Interviewer: What chemical problem does this site on adenylate kinase from a Zixibacteria bacterium pose?

Designer: It mixes exposed hydrophobic side chains with charged ones, many of them arginines and lysines. A binder has to cover the greasy patches without stranding the charges beside them. All structures and binding effects here are predictions and may be mistaken.

Interviewer: The target sequence is: MKLILIGPPGSGKGTQARLLSKKLKIPHISTGDILREVVKNKTQLGQEAQAYMEKGELVPDNVIIEIIKERVSRPDCEKGYIFDGFPRTLTQAQMLDKIFKEKNKELDLVIQFKISDESLTKRLSGRLICSKCGADYNLYFKPPRVGDICDRCGGKLLPRQDDKKNVVINRLKVFKNQTKPLVNYYQKQAKIKDIDADKKSENLNQELLQLIDAEVNPNGLPEKQSFPAESAEE

The starting binder, an 81-residue helical miniprotein, is: EEEEEDEDEDEELDEEEEEELREQIRRYFSGEMDEDDFALVVVELLNRRGKSDELIFQVDEQIEEFEDPGQLFRFLLRVLR

Predicted structure:
Amino acid sequence: MKLILIGPPGSGKGTQARLLSKKLKIPHISTGDILREVVKNKTQLGQEAQAYMEKGELVPDNVIIEIIKERVSRPDCEKGYIFDGFPRTLTQAQMLDKIFKEKNKELDLVIQFKISDESLTKRLSGRLICSKCGADYNLYFKPPRVGDICDRCGGKLLPRQDDKKNVVINRLKVFKNQTKPLVNYYQKQAKIKDIDADKKSENLNQELLQLIDAEVNPNGLPEKQSFPAESAEE
Amino acid sequence: EEEEEDEDEDEELDEEEEEELREQIRRYFSGEMDEDDFALVVVELLNRRGKSDELIFQVDEQIEEFEDPGQLFRFLLRVLR
Repeated sequence: MKLILIGPPGSGKGTQARLLSKKLKIPHISTGDILREVVKNKTQLGQEAQAYMEKGELVPDNVIIEIIKERVSRPDCEKGYIFDGFPRTLTQAQMLDKIFKEKNKELDLVIQFKISDESLTKRLSGRLICSKCGADYNLYFKPPRVGDICDRCGGKLLPRQDDKKNVVINRLKVFKNQTKPLVNYYQKQAKIKDIDADKKSENLNQELLQLIDAEVNPNGLPEKQSFPAESAEE
Repeated sequence: EEEEEDEDEDEELDEEEEEELREQIRRYFSGEMDEDDFALVVVELLNRRGKSDELIFQVDEQIEEFEDPGQLFRFLLRVLR
């Protein structure tokens, strides 16, 4: 099973990638983890990547793709893998498809985490700070034990300033604009499925597992109409 | 004598801004600031400096790849040029 996850920061993509990796027993491949590994192991590609990073430069696509190619050739990738944060561009997606063709493999599924601007803004604006000691909380990821009371000092928790709303909105807009060609590329291949990332993590994981099971084992359930309804596009 | 230097163009961080960035990076690596909070700091800084959406996206996607505070600081300073 070869999966690609696409979703903005705060959509739960990374959490779901880790959960899927555990349940499916296939590697979670993130660009960051691979870069750290090849640098640590002092491979020729790792030394090349490190040189760019030490200069304060982004690692070029051709270096990234060679690192990916080596990573997916390892024995632990025999049953599949989950890409998270790669590909990020149309060029990278095309380079990845070339790797699949060379290995006589196919990408199985691209999962797009759809989250509304309102939902993402609400999750990120759910941040709280203790008025007394400055401790940070988040209603979704790091909630206080009791309402608006700080776990550390008993001080009152206040919402963080609204000045981050514009940054959150801009960050999401940048993500959507930069990933649109990538999404269109996979849509034309009929490889992409949308998932409603507004759901809670447990419900989201269950829906993901159902999507993956339907793709791997289309005859495993009583024949249902497999025709998907109209999907809303971004 | 014309304006010799356009420091107000936000071409580089001044000393106070650099110190603030070092503190935010320190908080991030110590765990006092989570990944999302730090990412918003970086995105806001790049946006205020007029960096392109493409660059902001690439940086946002790669912030967590740095294991060393000094490497991340130098990276961000270079991006801001």

Every mutation is in the binder. How should a variant with F57I and E67N rank against the start?

Designer: Below it, by prediction. F57 in helix 3 lies against target F175, Q178 and T179, and E67, in the following loop, against target R36. The variant has no reliable pose, so neither mutation can be singled out, and the start remains the best design so far.

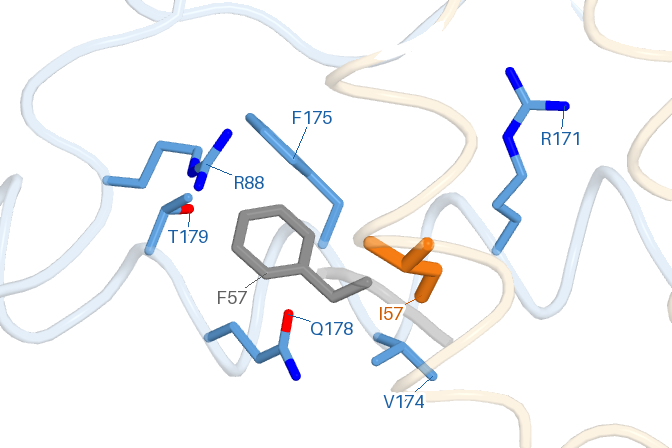
F57I near target F175, Q178 and T179, with the old side chain gray, the new one orange and target residues blue. In every panel, a dashed line is a polar contact in that particular model; the text counts only contacts that most of the models share.

Interviewer: How does predicted affinity change with L40K?

Designer: It falls. L40 in helix 2 covers target V167 and V168, and with lysine the binder cannot be placed confidently. A charge is probably unwelcome against those valines. Leucine stays.

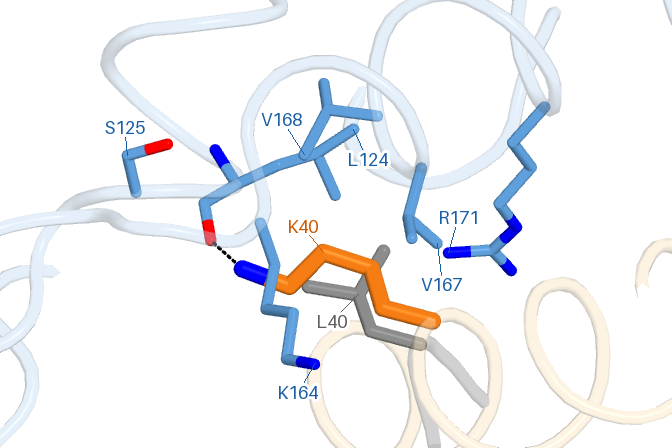
L40K near target V167 and V168.

Interviewer: With E32R and E61K, is binding stronger or weaker?

Designer: Stronger, in the prediction. Loop residue 32 still only grazes target D136, and now R152 too. K61 in helix 3 keeps the glutamate's contact with target R88 and adds F175, perhaps through its longer carbon chain. Neither mutation is isolated, and both carry forward.

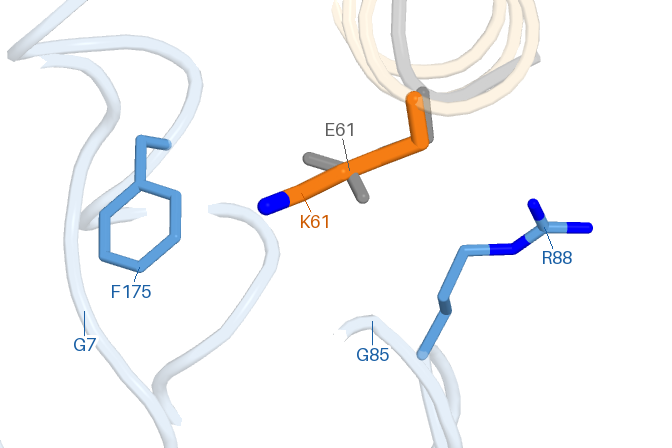
E61K near target R88 and F175.

Interviewer: Are M33F and K61R predicted to strengthen or weaken binding?

Designer: Neither; it stays about the same. Loop residue M33 brushes target D136, while phenylalanine finds no lasting partner. R61 gains a backbone hydrogen bond with target R88, but loses F175 and brings like charges close. These effects may cancel, and neither mutation is kept.

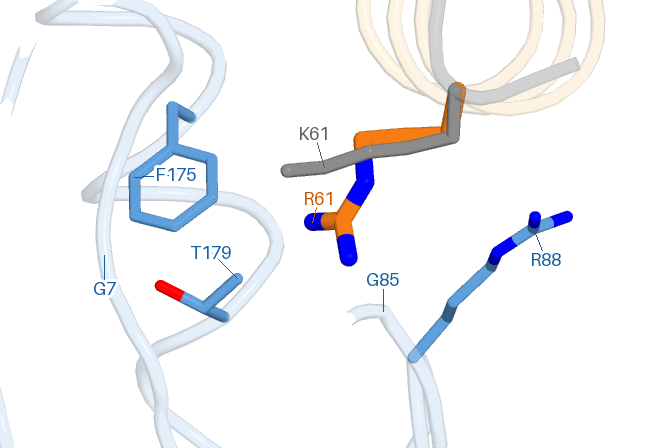
K61R near target R88 and F175.

Interviewer: Where does L40F with E65Q rank against the best design so far?

Designer: Far below it, as modelled. L40 fits against the target's valines, while E65 in helix 3 touches target T31, G32 and L35 and forms a salt bridge with R88. No dependable pose remains. A ring at 40 may be too bulky, but the lost charge could also matter.

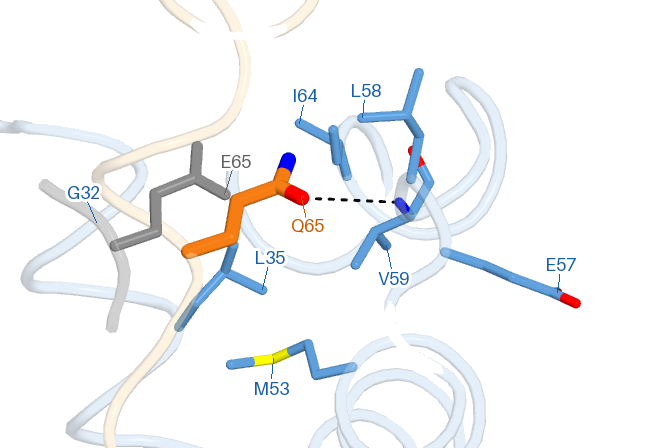
E65Q near target G32, L35 and M53.

Interviewer: What does D37A do to predicted affinity?

Designer: It raises it. D37 in helix 2 forms a salt bridge with target R127, but also sits near the negative target D136. Alanine hardly touches either. Relief from that repulsion plausibly outweighs the lost bridge, so judge a charge by all its neighbours. A37 carries forward.

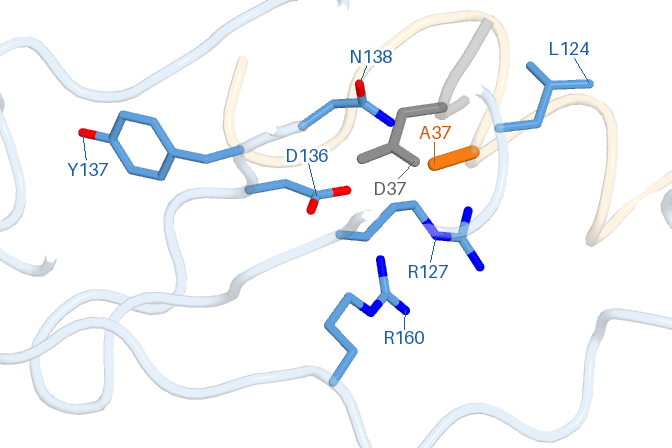
D37A near target R127, D136 and R160.

Interviewer: Stronger or weaker with R32L?

Designer: Weaker, the prediction says. R32 now lies along target G134 and A135, with a backbone hydrogen bond to D136. Leucine keeps that bond and A135, but trades G134 for target R152. Arginine may suit the acidic D136 nearby, though the contacts don't settle it. R32 stays.

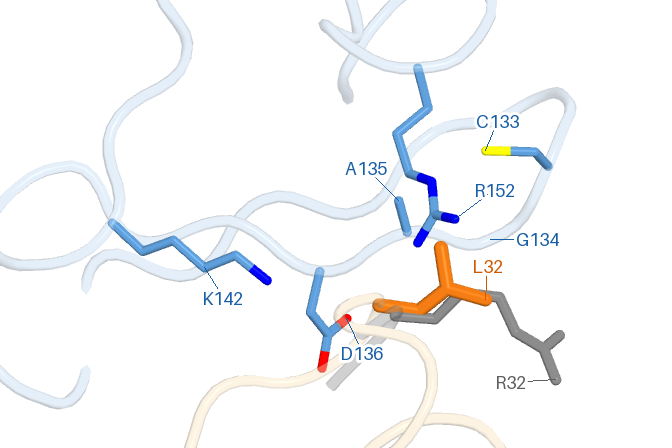
R32L near target G134, A135, D136 and R152.

Interviewer: Would G31E with D36N strengthen or weaken binding?

Designer: It is predicted to weaken it greatly. The backbone of loop residue G31 hydrogen-bonds to target K142, and glutamate loses that bond. In helix 2, N36 still touches target L124 but cannot make the aspartate's salt bridge to R171. Either loss could be responsible.

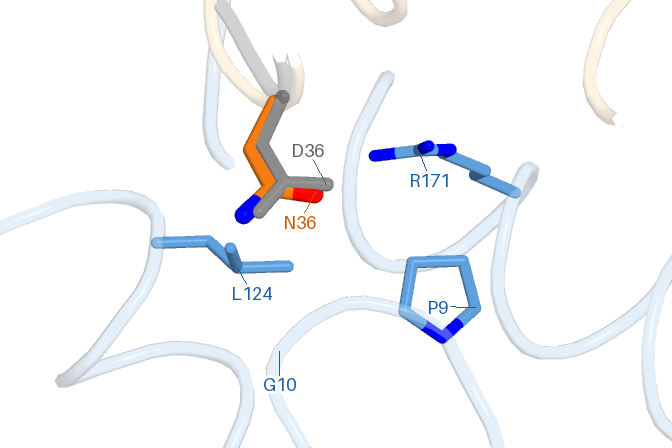
D36N near target L124 and R171.

Interviewer: How does D53S rank?

Designer: Far below the best design so far, by prediction. D53 in helix 3 rests against target V174, and the serine variant has no trustworthy pose. That single contact hardly explains so large a drop; serine may lack the necessary reach or charge.

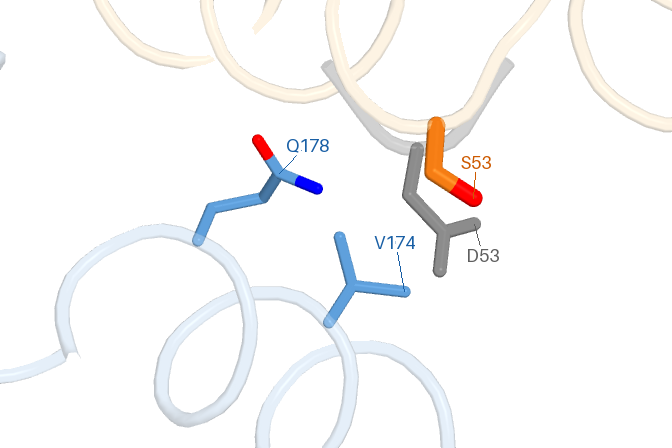
D53S near target V174 and Q178.

Interviewer: And predicted affinity with D53E and F66Y?

Designer: It rises. The longer E53 keeps target V174 and reaches N177 for a hydrogen bond. Loop residue Y66 keeps the phenylalanine's contact with target M53 and adds a hydrogen bond to its backbone. Binder K61 also gains a bond to target T31, while binder E65 loses its salt bridge. Both mutations carry forward and share the credit.

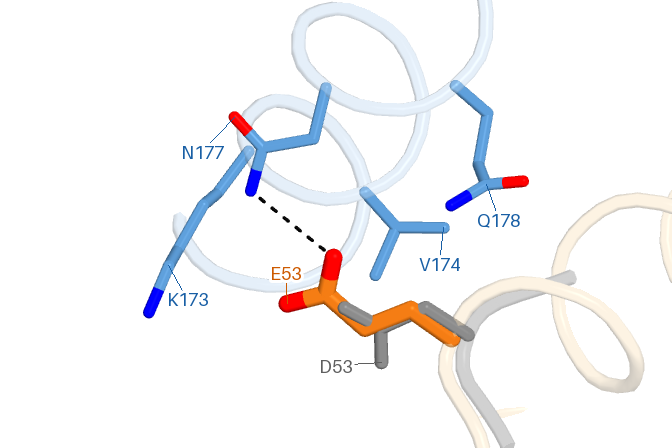
D53E near target V174 and N177.

Interviewer: Is R22K stronger or weaker?

Designer: Neither; predicted binding is about equal. Position 22 in helix 1 has no persistent target contact with either residue, and the positive charge is preserved. R22 stays.

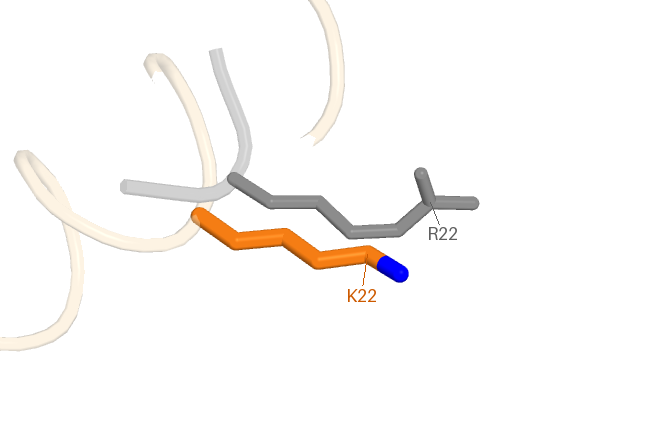
R22K, with no target residue close enough to be drawn.

Interviewer: Should S30T with K61R strengthen or weaken binding?

Designer: It is expected to weaken it. S30 in helix 1 makes a backbone hydrogen bond with target R152, which threonine loses. R61 gives up the lysine's bond to target T31 for a backbone bond with R88, again bringing like charges together. K61R appeared earlier without a net cost, but in a different background, so S30T cannot simply take the blame.

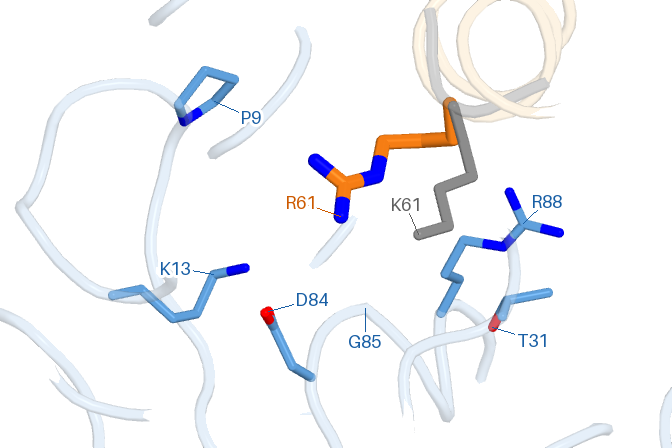
K61R near target T31 and R88.

Interviewer: Where do F57Y and Q71L put the design?

Designer: About level with the best design so far, as computed. Y57 keeps the ring against target R88, F175, Q178 and T179, and hydrogen-bonds to the R88 backbone. In helix 4, Q71 skims target E54, whereas leucine settles against M53 and E54. Lost hydrogen bonds from binder K61, E65 and Y66 may offset that gain. Neither mutation is kept.

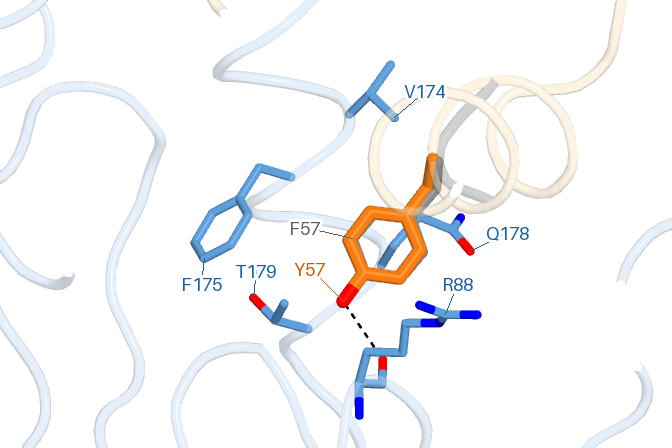
F57Y near target R88, F175, Q178 and T179.

Interviewer: How does predicted affinity respond to L55V and I56G?

Designer: It falls sharply. These helix 3 residues only lightly touch target L58 and V174, respectively, yet the variant has no convincing pose. Valine and especially glycine are poorer helix formers, so the damage may be to the binder's own fold.

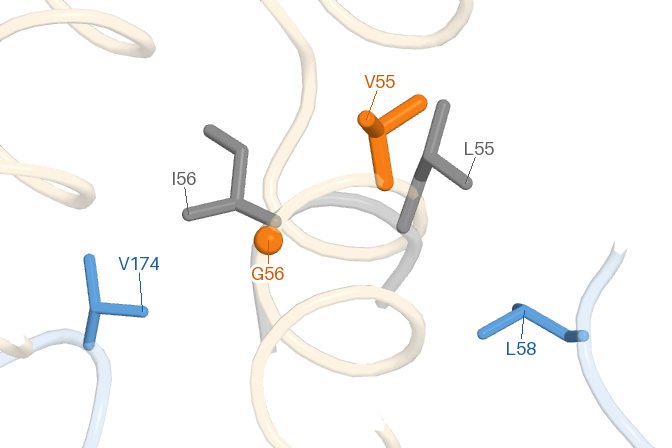
L55V and I56G near target L58 and V174.

Interviewer: Stronger or weaker with A39W?

Designer: Far weaker, by prediction. A39 in helix 2 just brushes target R171, while tryptophan presses against N170, R171 and V174. Meanwhile binder R27 and G31 lose their hydrogen bonds to target G134 and K142. The large ring probably shifts the binder, gaining local contact at the expense of contacts elsewhere.

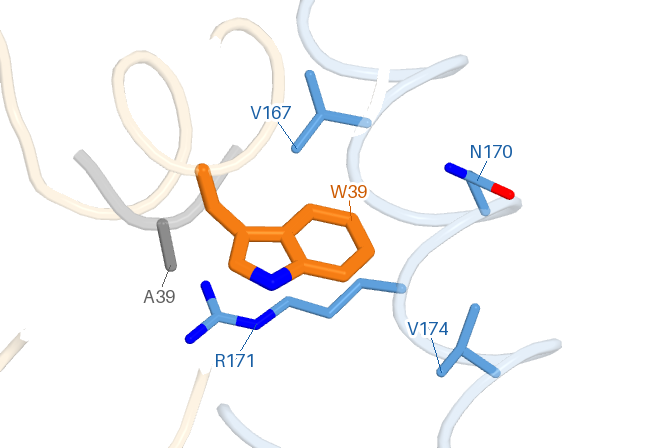
A39W near target N170, R171 and V174.

Interviewer: Are E53A and E67L predicted to strengthen or weaken binding?

Designer: To weaken it, by a lot. A53 still touches target V174 but loses the bond to N177. L67 still touches target R36 but loses the salt bridge. Both preserve contact while removing a polar interaction, and their costs cannot be separated.

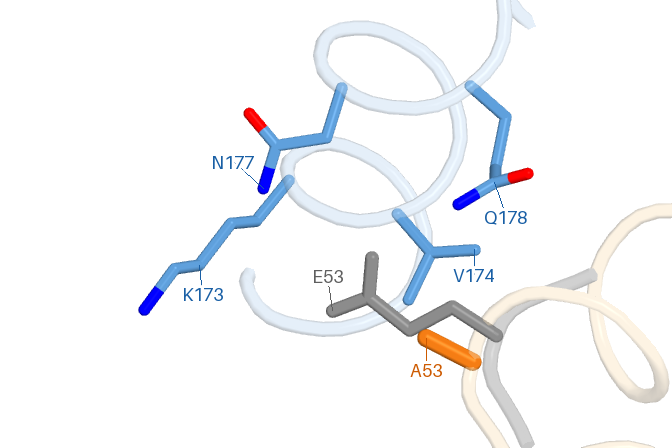
E53A near target V174 and N177.

Interviewer: How does Q71K with F75L rank?

Designer: Below the best design so far, in the prediction. Both are in helix 4. K71 gains contact with target M53 and E54, and L75 meets target G56, E57 and L58 just as phenylalanine does. Those contacts don't explain the drop, though binder G31, F57 and K61 lose hydrogen bonds elsewhere.

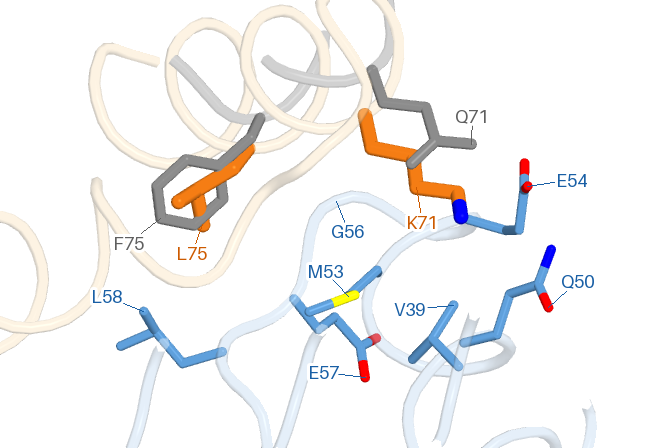
F75L and Q71K near target M53, E54, G56, E57 and L58.

Interviewer: What happens to predicted affinity with E65Y?

Designer: It rises. E65 hydrogen-bonds to target T31 and touches G32 and L35. Tyrosine gives up the bond but covers all of these, plus target M53 and V59. This largely hydrophobic patch seems to suit a ring better than a carboxylate, even though binder Y66 loses its bond to the M53 backbone. Y65 is kept.

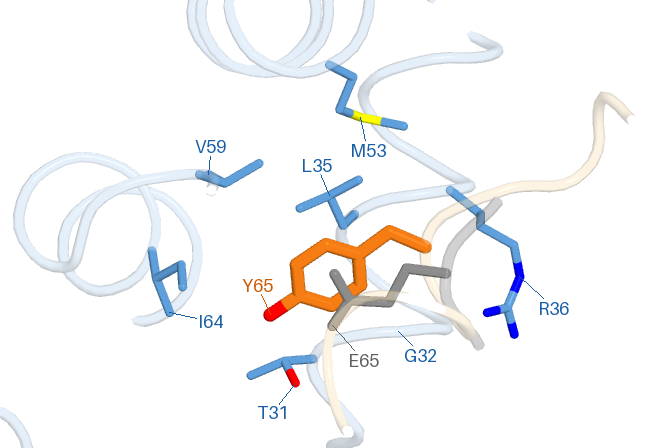
E65Y near target T31, G32, L35, M53 and V59.

Interviewer: Which design is best overall?

Designer: The one combining E32R, D37A, D53E, E61K, E65Y and F66Y. It has a confidently modelled interface and is predicted to bind far better than the start.

Its sequence is: EEEEEDEDEDEELDEEEEEELREQIRRYFSGRMDEDAFALVVVELLNRRGKSEELIFQVDKQIEYYEDPGQLFRFLLRVLR

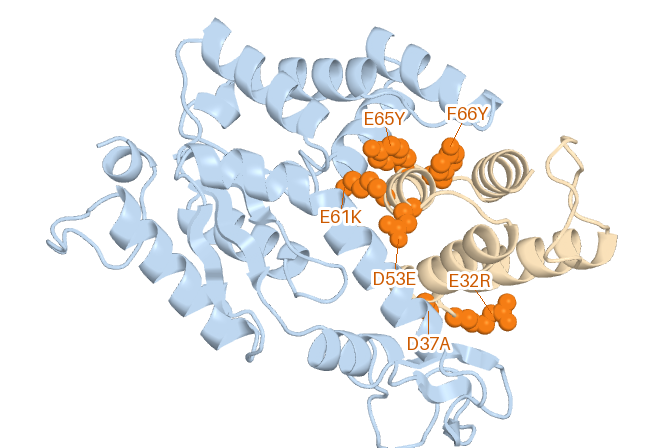
The whole final complex, with the target pale blue, the binder pale orange and side chains that differ from the start as orange spheres.

Interviewer: So what does this target want from a binder?

Designer: The predictions favor hydrophobic cover from helices 2 and 3. That means leucine at 40 on target V167 and V168, an aromatic ring at 57 by target F175, and tyrosine at 65 over target L35, M53 and V59. Binder Y66 and F75 extend that cover to target M53 and L58.

They also favor well-placed acids: binder D36 and D60 facing target R171, E67 facing target R36, and E53 reaching target N177. Binder K61 fits by target T31 and R88, while binder S30, G31 and R32 hold target R152, K142 and D136 through backbone hydrogen bonds. Many of these preferences rest on paired mutations or on contacts alone, so they are tentative.

The single mutations argue against lysine at 40, serine at 53, leucine at 32, tryptophan in place of the small A39, and an aspartate at 37 beside target D136. Helix-weakening residues within helix 3 also look best avoided, even where they scarcely meet the target.